# Side-chain changes in a minibinder against an Acinetobacter DUF2845 protein

The starting design was a 63-residue, three-helix minibinder that lay against strands and loops of its target, a DUF2845 domain-containing protein from an unclassified Acinetobacter. All structures and binding outcomes were computed by a prediction model, and none was measured in the lab.

Target sequence: MKYLIFGVILAFCTTAYAANDSRSVRSPDGVIVILGDSRQKVLDAFRRDRPISVNNYFLDDGRVYGRATDYVYQVDNSNYTITVLRERVYRISWERR

Starting design: SISEFEFLDAYADAYYVYLRNNPDDDDDDGSDDDDARVRRRIRRILRRRYGDAYADAFDNFFG

Predicted structure:
């Protein structure tokens, strides 16, 4: 009985460390980027901002497949990761610095 | 009326429906013509799932 309660607490705690999903991000220039925007829209919105990192990879999350790029930008006190799947924004997430 | 937050949530849902229905759209190169095509398809899904008020919100957001 005690071990069942402990196991539930551990599973619940592991979700607390996930990055936060967002539907949009406003660039420092005031341009809003949302899901489905093109790669070029992202680059234009952040044209005055050097990305912290750019990582190319193959995304396979069981729902979609393809070549993806993570662009990481600092926006205010957070790091935003904009995931471009092929040529369109698939996911925007953030983590406080 | 529909808040920006409510709209962006419904839009995201419609976009993910679009992706599930078009898992291999290799012809989308992010051009303005492809933007228009993809946006029209998302709008159609949004209207179907959430109704005309959300289609109007789409037009206001992107107009």
């Amino acid at each position: 009985m005690k071990y069942l309660i402990f196991g539930v607490i551990l599973a619940f705690c592991t979700t607390a460390y996930a990055a936060n999903d967002s539907r949009s991000v406003r660039s420092p220039d005031g341009v809003i980027v949302i899901l489905g925007d093109s790669r070029q829209k992202v680059l234009d919105a952040f044209r005055r901002d050097r990305p912290i990192s750019v990582n190319n990879y193959f995304l396979d999350d069981g729902r979609v497949y393809g070549r993806a790029t993570d662009y990481v930008y600092q926006v205010d006190n957070s790091n935003y990761t904009i995931t471009v799947l092929r040529e369109r924004v698939y996911r925007i997430s953030w983590e406080r610095r | 009326s529909i808040s920006e937050f409510e709209f962006l949530d419904a839009y995201a849902d419609a976009y993910y429906v679009y992706l599930r229905n078009n898992p291999d759209d290799d012809d989308d190169d992010g051009s303005d013509d492809d933007d228009a095509r993809v946006r029209r398809r998302i709008r159609r899904i949004l209207r179907r799932r959430y109704g005309d008020a959300y289609a109007d919100a789409f037009d206001n957001f992107f107009g």

The binder's first helix supplied most of the contacts. Its Leu8, Tyr11, Ala12, Tyr15, Tyr16 and Leu19 covered a surface formed by target Arg23, Ile34, Leu35, Gly36 and Tyr90, and its Asp9 made a salt bridge with that arginine. In the following loop, the Pro23 backbone hydrogen-bonded to target Arg86. Binder Asp28 in the loop, and Asp35 and Val38 in the second helix, gathered around target Arg88. From the third helix, Phe61 and Phe62 reached target Ile34.

Each variant was made from, and compared with, the best design at that point, called the baseline. Changed residues always belong to the binder.

## Tyr16 to Phe

Tyr16, in the first helix, rested on target Leu35 and Tyr90 and hydrogen-bonded to the Tyr90 backbone. With Phe in its place, predicted binding was weaker. The ring stayed on target Tyr90 and met Arg63, but the hydrogen bond and the Leu35 contact were gone, as was the packing of binder Asp28 on target Arg88. In this setting, the hydroxyl may have helped position the ring.

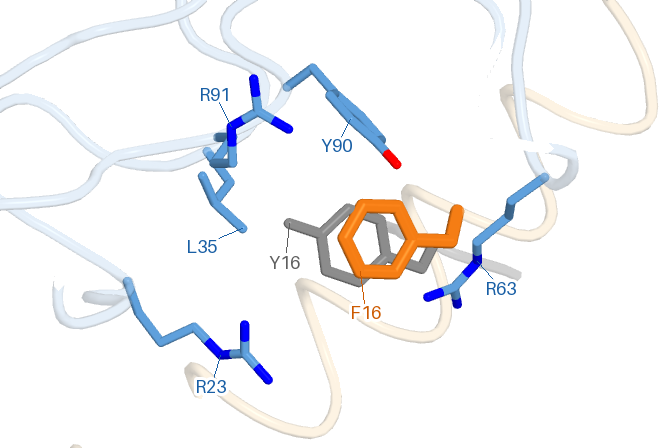
Tyr16 to Phe near target Leu35, Arg63 and Tyr90, with the old side chain gray, the new one orange and target residues blue. In every panel, a dashed line is a polar contact in that particular model; a bond that most other predictions lack is treated as absent in the text.

## Arg20 to Ala and Asp35 to Tyr

Arg20 sat near the like charge of target Arg63, while Asp35 formed a salt bridge with target Arg88. The variant carrying Ala and Tyr was expected to be a much weaker binder. Ala20 made no lasting contact, and Tyr35 lay against target Arg88 and hydrogen-bonded to Asp37. Binder Asp24 gained target Tyr65, but Val38 left Arg88. Losing the salt bridge plausibly outweighed any relief of repulsion, although the changes were not separated.

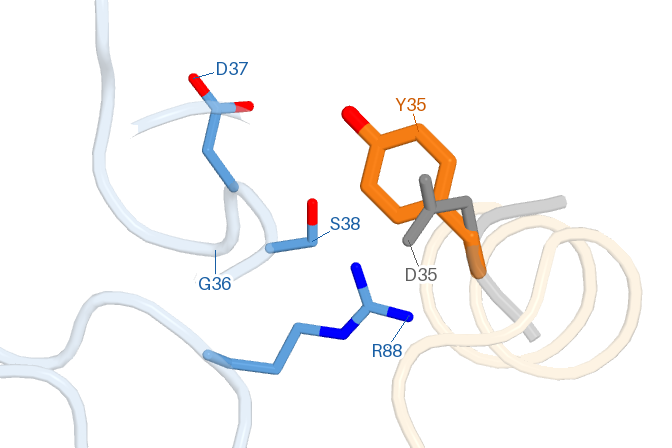
Asp35 to Tyr beside target Asp37, Ser38 and Arg88.

## Leu19 to Glu and Val38 to Ala

Leu19 leaned on target Tyr90, and Val38 on target Arg88. Changing them to Glu and Ala was predicted to impair binding severely, and the model could not place the binder reliably. Charge at one nonpolar contact and a smaller side chain at the other could each have contributed.

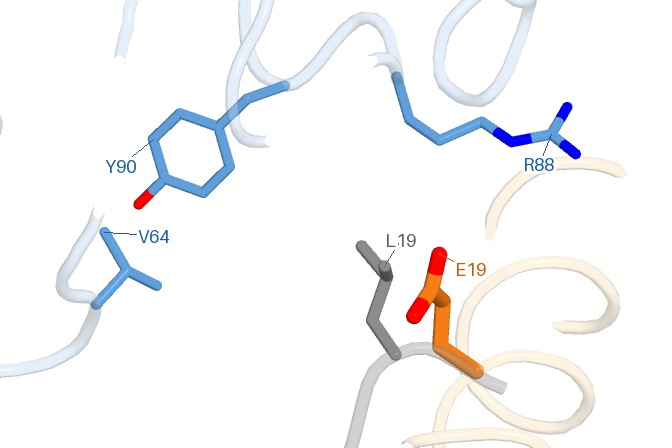
Leu19 to Glu with target Val64, Arg88 and Tyr90.

## Asp25 to Glu and Val38 to Glu

Loop residue Asp25 had no regular partner on the target, whereas Val38 touched target Arg88. With Glu at both positions, the variant was far inferior by the score, and its placement was uncertain. Although Glu can pair with arginine, position 38 may need nonpolar contact more than it needs another acid.

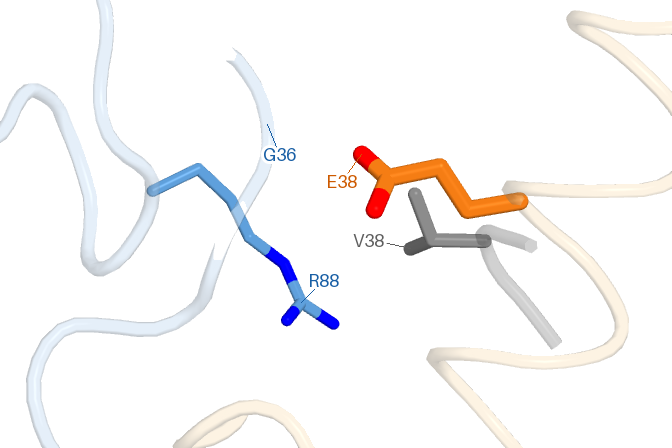
Val38 to Glu near target Gly36 and Arg88.

## Tyr15 to His and Asp25 to Gln

Tyr15 covered target Leu35 and Gly36 and hydrogen-bonded to the Val89 backbone, while Asp25 lacked a stable contact. Predicted binding was much weaker with His and Gln, and no dependable arrangement emerged. The smaller, more polar His ring was the likelier cause, since it replaced a central contact.

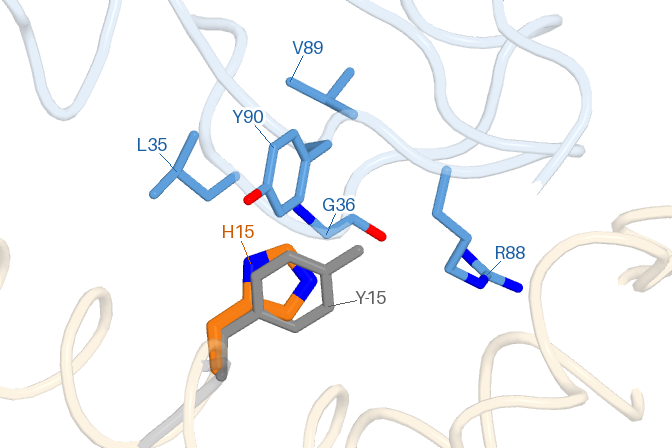
Tyr15 to His, overlaid on the earlier design's pose, with target Leu35, Gly36 and Val89.

## Glu4 to Gln and Asp35 to Arg

Glu4, near the start of the first helix, only grazed target Ile32, and Asp35 paired with target Arg88. Substituting Gln and Arg was predicted to impair binding greatly, leaving the binder's position unresolved. The charge reversal probably turned attraction to target Arg88 into repulsion.

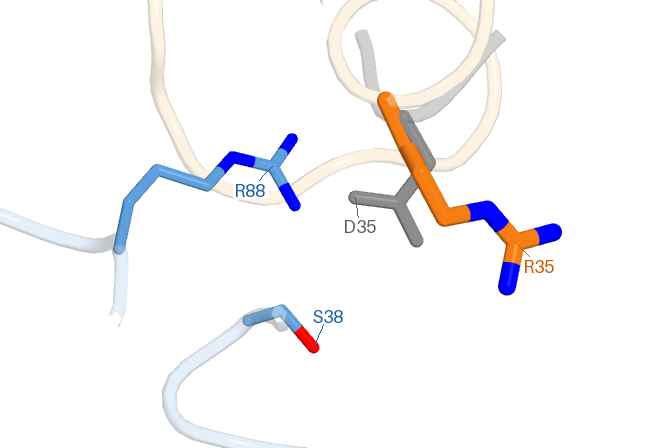
Asp35 to Arg beside target Ser38 and Arg88.

## Tyr11 to Val and Tyr15 to Glu

These tyrosines lay one helical turn apart, Tyr11 on target Ile34 and Tyr15 on target Leu35 and Gly36. With Val and Glu, the design was expected to be a far weaker binder, and it had no trustworthy pose. Removing both rings presumably uncovered much of the nonpolar patch while bringing a charge to it.

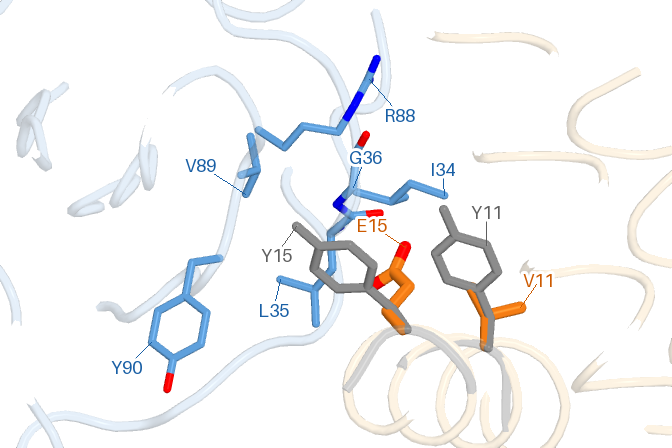
Tyr11 to Val and Tyr15 to Glu, overlaid on the earlier design's pose, with target Ile34, Leu35 and Gly36.

## Asp29 to Gly and Asp34 to Tyr

Asp29 in the loop brushed target Glu87, and Asp34 in the second helix brushed target Arg88. Changing them to Gly and Tyr made predicted binding much weaker, with no reliable placement. Such marginal contacts did not explain the result, though a looser loop or a bulky ring might have disturbed the region.

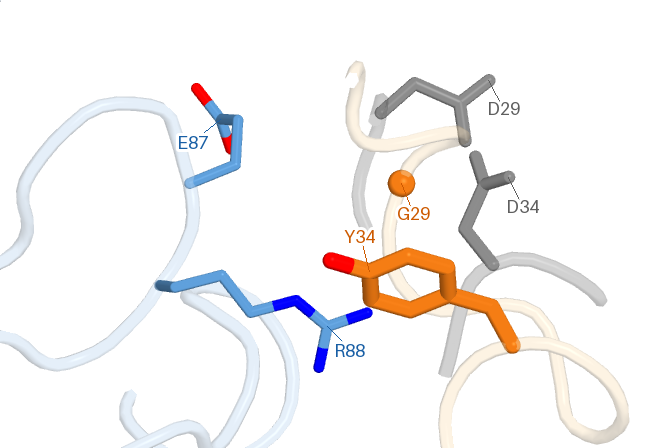
Asp29 to Gly and Asp34 to Tyr near target Glu87 and Arg88.

## Asp34 to Ser

Asp34, at the fringe of target Arg88, was changed alone to Ser. The variant was superior by the score and became the baseline. Ser34 touched the arginine just as lightly, so the contacts offered no explanation. One less charge in this very acidic stretch may have eased repulsion within the binder.

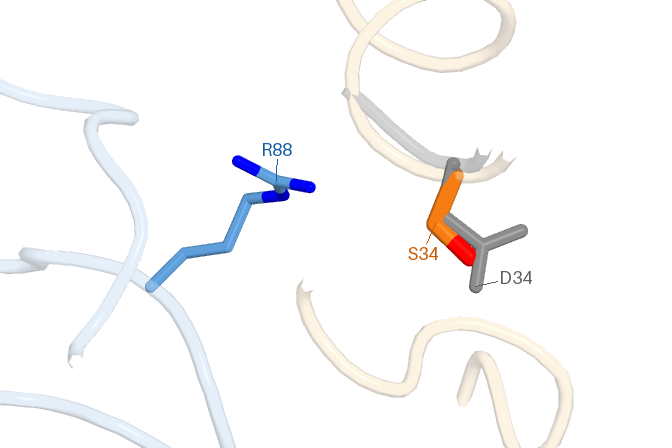
Asp34 to Ser beside target Arg88.

## Arg20 to Tyr

In the new baseline, Arg20 had no consistent target contact. Changing it to Tyr was predicted to impair binding. The ring settled against target Arg63 and Val64, while binder Leu19 lost its own contact with Val64. The added packing may thus have come at a neighbor's expense.

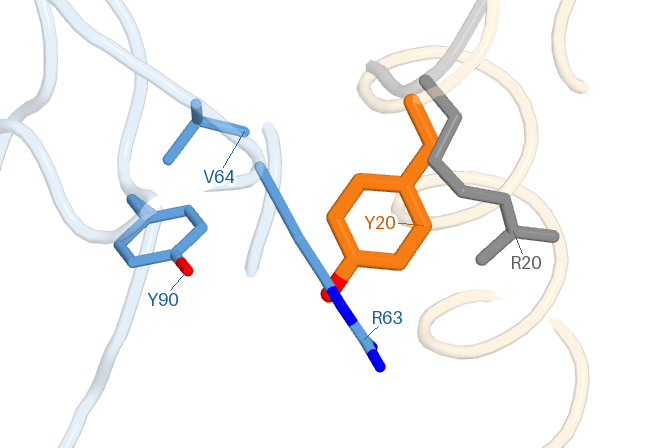
Arg20 to Tyr with target Arg63, Val64 and Tyr90.

## Leu19 to Met and Phe62 to Met

Leu19 contacted target Val64 and Tyr90, and Phe62 contacted target Ile34. With Met at both sites, the variant was far inferior by the score. Met19 moved to target Leu85, and Met62 stayed on Ile34, but binder Leu8 and Phe61 both lost Ile34. Binder Tyr11 gained packing and a backbone hydrogen bond at target Leu35, and Pro23 reached target Tyr65. The pattern suggested a shifted fit in which flexible methionines preserved nonpolar character but not shape.

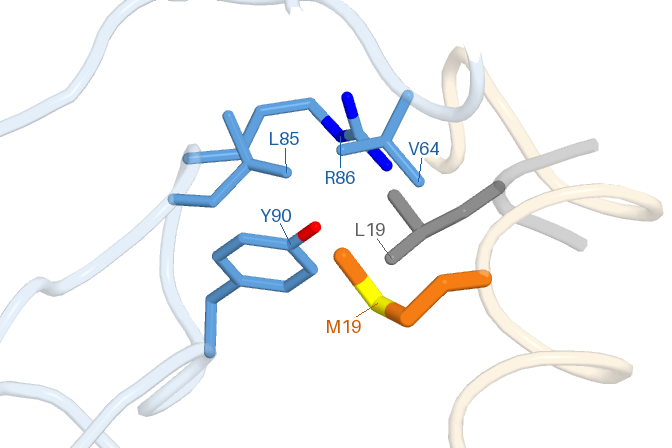
Leu19 to Met among target Val64, Leu85, Arg86 and Tyr90.

## Asp13 to Glu and Val38 to Ile

Asp13, in the first helix, made no steady contact, and Val38 rested on target Arg88. Lengthened to Glu and Ile, the design was expected to be a stronger binder, and both changes were carried forward. Glu13 formed a salt bridge with target Arg23, probably through its extra reach, and Ile38 kept the Arg88 contact. The gain came even though binder Tyr15 lost its hydrogen bond to target Val89 and Phe61 left target Ile34. Either change could have been responsible.

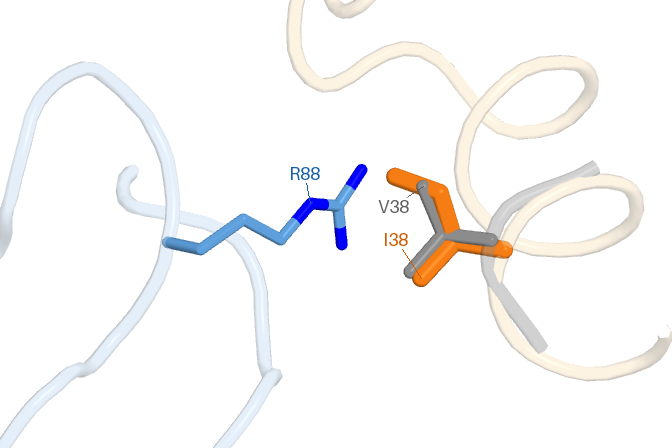
Val38 to Ile beside target Arg88.

## Leu8 to Asp and Tyr16 to Leu

Leu8 lay on target Ile34, and Tyr16 still held target Leu35 and Tyr90, including the backbone hydrogen bond. Predicted binding was far weaker with Asp and Leu, and the model found no convincing pose. An acid facing isoleucine and the loss of an aromatic ring were both plausible causes.

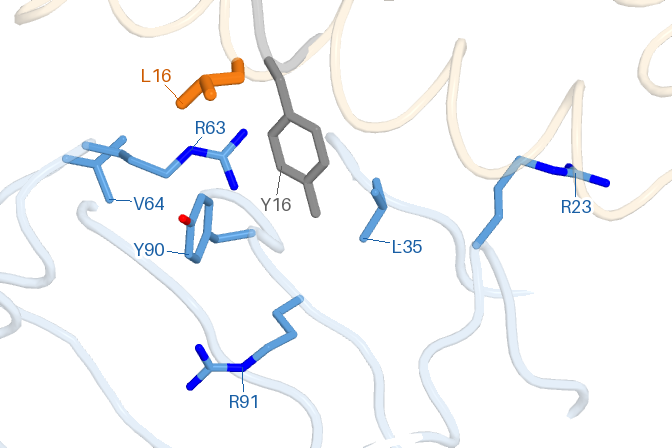
Tyr16 to Leu near target Arg23, Leu35 and Tyr90.

## Tyr16 to Leu and Leu19 to Gln

Both original residues bore on target Tyr90, with Tyr16 also reaching target Leu35. The Leu and Gln pair was predicted to impair binding sharply. Leu16 retained both packing partners without the hydrogen bond, while Gln19 left Tyr90 and only skimmed target Val64, Leu85 and Arg86. Thinner nonpolar cover over Tyr90 was a likely reason.

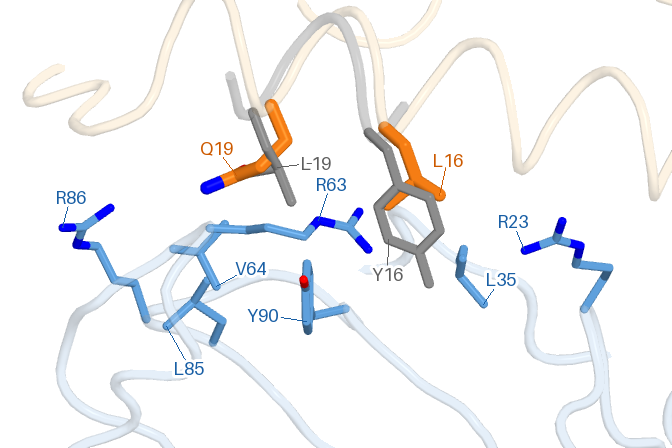
Tyr16 to Leu and Leu19 to Gln with target Leu35, Val64 and Tyr90.

## Tyr15 to Phe and Tyr16 to Phe

Tyr15 now sat on target Leu35 and Gly36 without a hydrogen bond, whereas Tyr16 retained its bond to target Tyr90. With Phe at both positions, predicted binding was stronger, and this variant became the baseline. Phe15 extended its contacts to target Arg88 and Val89, and Phe16 held Leu35 and Tyr90 without the bond. Binder Phe61 regained target Ile34, though Asp28 stopped packing on Arg88.

Shedding an unpaired hydroxyl may have let ring 15 fit more closely. Since Phe16 alone had been unfavorable in the starting design, its effect appeared to depend on the surrounding residues.

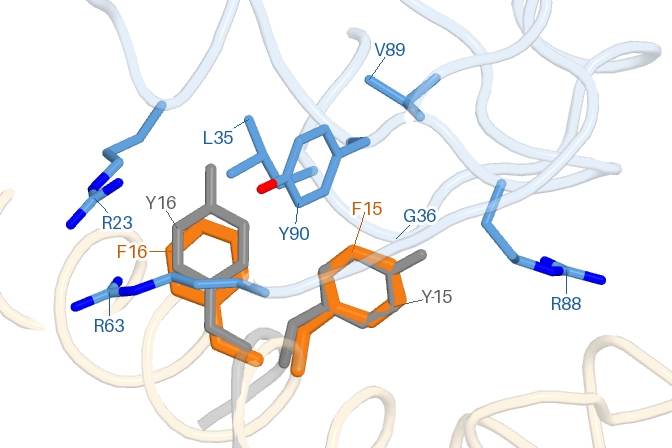
Tyr15 to Phe and Tyr16 to Phe against target Leu35, Gly36, Arg88, Val89 and Tyr90.

## Arg20 to Tyr in the Phe15 and Phe16 background

Arg20, still without a regular target partner, was again changed to Tyr. The variant was inferior by the score. Here the ring found no lasting contact, and a salt bridge that the baseline made between binder Arg39 and target Asp37 disappeared. Any cost therefore seemed indirect.

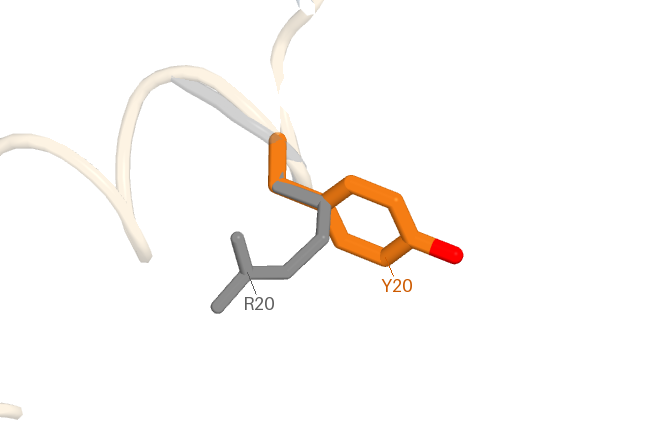
Arg20 to Tyr, with no target residue close enough to be drawn.

## Phe16 to Trp and Arg39 to His

Phe16 lay on target Leu35 and Tyr90. Arg39, in the second helix, paired with target Asp37 despite the nearby positive charge of Lys41. With Trp and His, the design was expected to be a much weaker binder. Trp16 kept the same partners, but His39 made no steady contact, and binder Glu13 lost target Arg23. The missing salt bridges probably mattered, and the larger ring may have contributed.

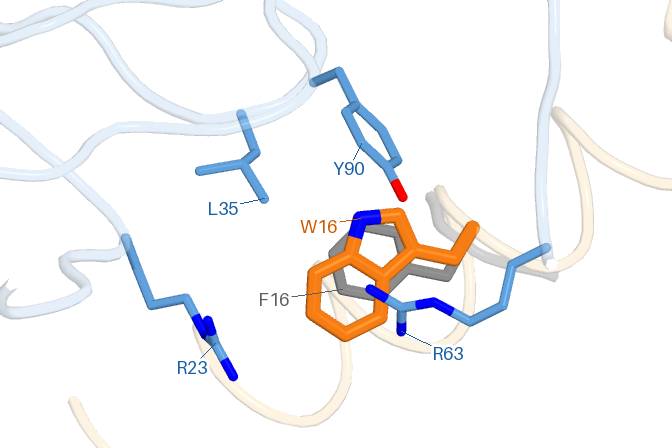
Phe16 to Trp near target Arg23, Leu35 and Tyr90.

## Glu4 to Arg and Ile38 to Leu

Glu4 had no persistent contact, and Ile38 pressed on target Arg88. Changing them to Arg and Leu was predicted to impair binding greatly. Arg4 remained unengaged and Leu38 still met Arg88, while binder Phe61 lost target Ile34. These small differences did not account for so large an effect.

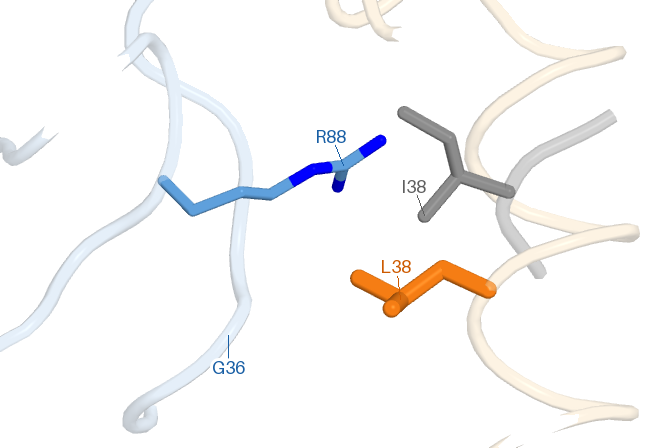
Ile38 to Leu beside target Gly36 and Arg88.

## Val17 to Glu and Arg20 to Tyr

Neither Val17 nor Arg20, both in the first helix, engaged the target consistently. With Glu and Tyr, predicted binding was essentially unchanged, and the baseline was retained. Tyr20 lay against target Arg63, and Glu17 found no partner. Glu17 may have offset the cost seen with Tyr20 alone, but the pair brought no net benefit.

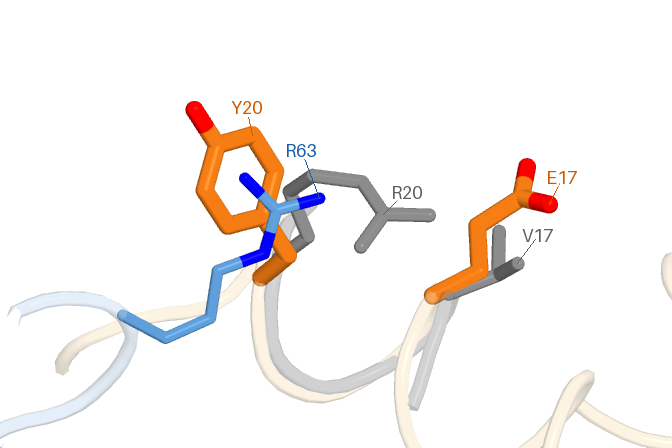
Val17 to Glu and Arg20 to Tyr with target Arg63.

## The resulting design and the target's preferences

The best design combined Asp13 to Glu, Tyr15 to Phe, Tyr16 to Phe, Asp34 to Ser and Val38 to Ile. Its predicted binding was far stronger than that of the starting design, and its interface was modelled with confidence.

Final design: SISEFEFLDAYAEAFFVYLRNNPDDDDDDGSDDSDARIRRRIRRILRRRYGDAYADAFDNFFG

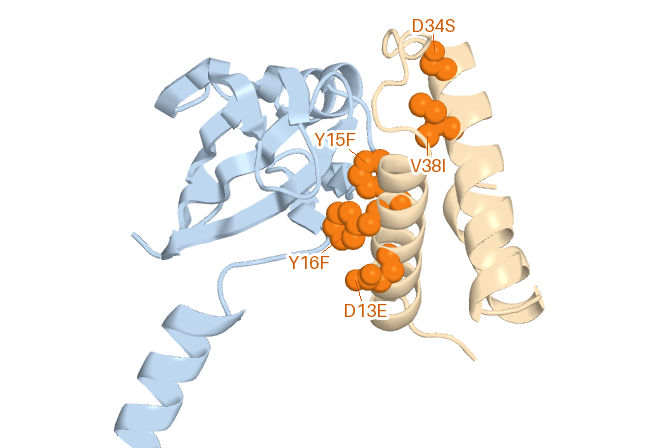
The whole final complex, with the target pale blue, the binder pale orange and side chains that differ from the start as orange spheres.

The predictions favored a nonpolar center bordered by complementary charges. Binder Leu8, Tyr11, Phe61 and Phe62 covered target Ile34. Six-membered aromatic rings at binder positions 15 and 16, best as a Phe pair, covered target Leu35, Gly36, Val89 and Tyr90, and Leu19 bridged target Val64 and Tyr90.

At the border, the favored design placed Asp9 and Glu13 against target Arg23, Asp28 and Asp35 against target Arg88, and Arg39 against target Asp37. Binder position 38 appeared to suit a β-branched nonpolar side chain, Ile or Val, and position 34 did better with Ser than Asp.

The predictions disfavored more polar or charged residues at binder positions 8, 15, 19 and 38, replacement of Asp35 or Arg39, and Tyr alone at position 20. Apart from the last, these warnings came from paired changes, so the share of each position remained uncertain.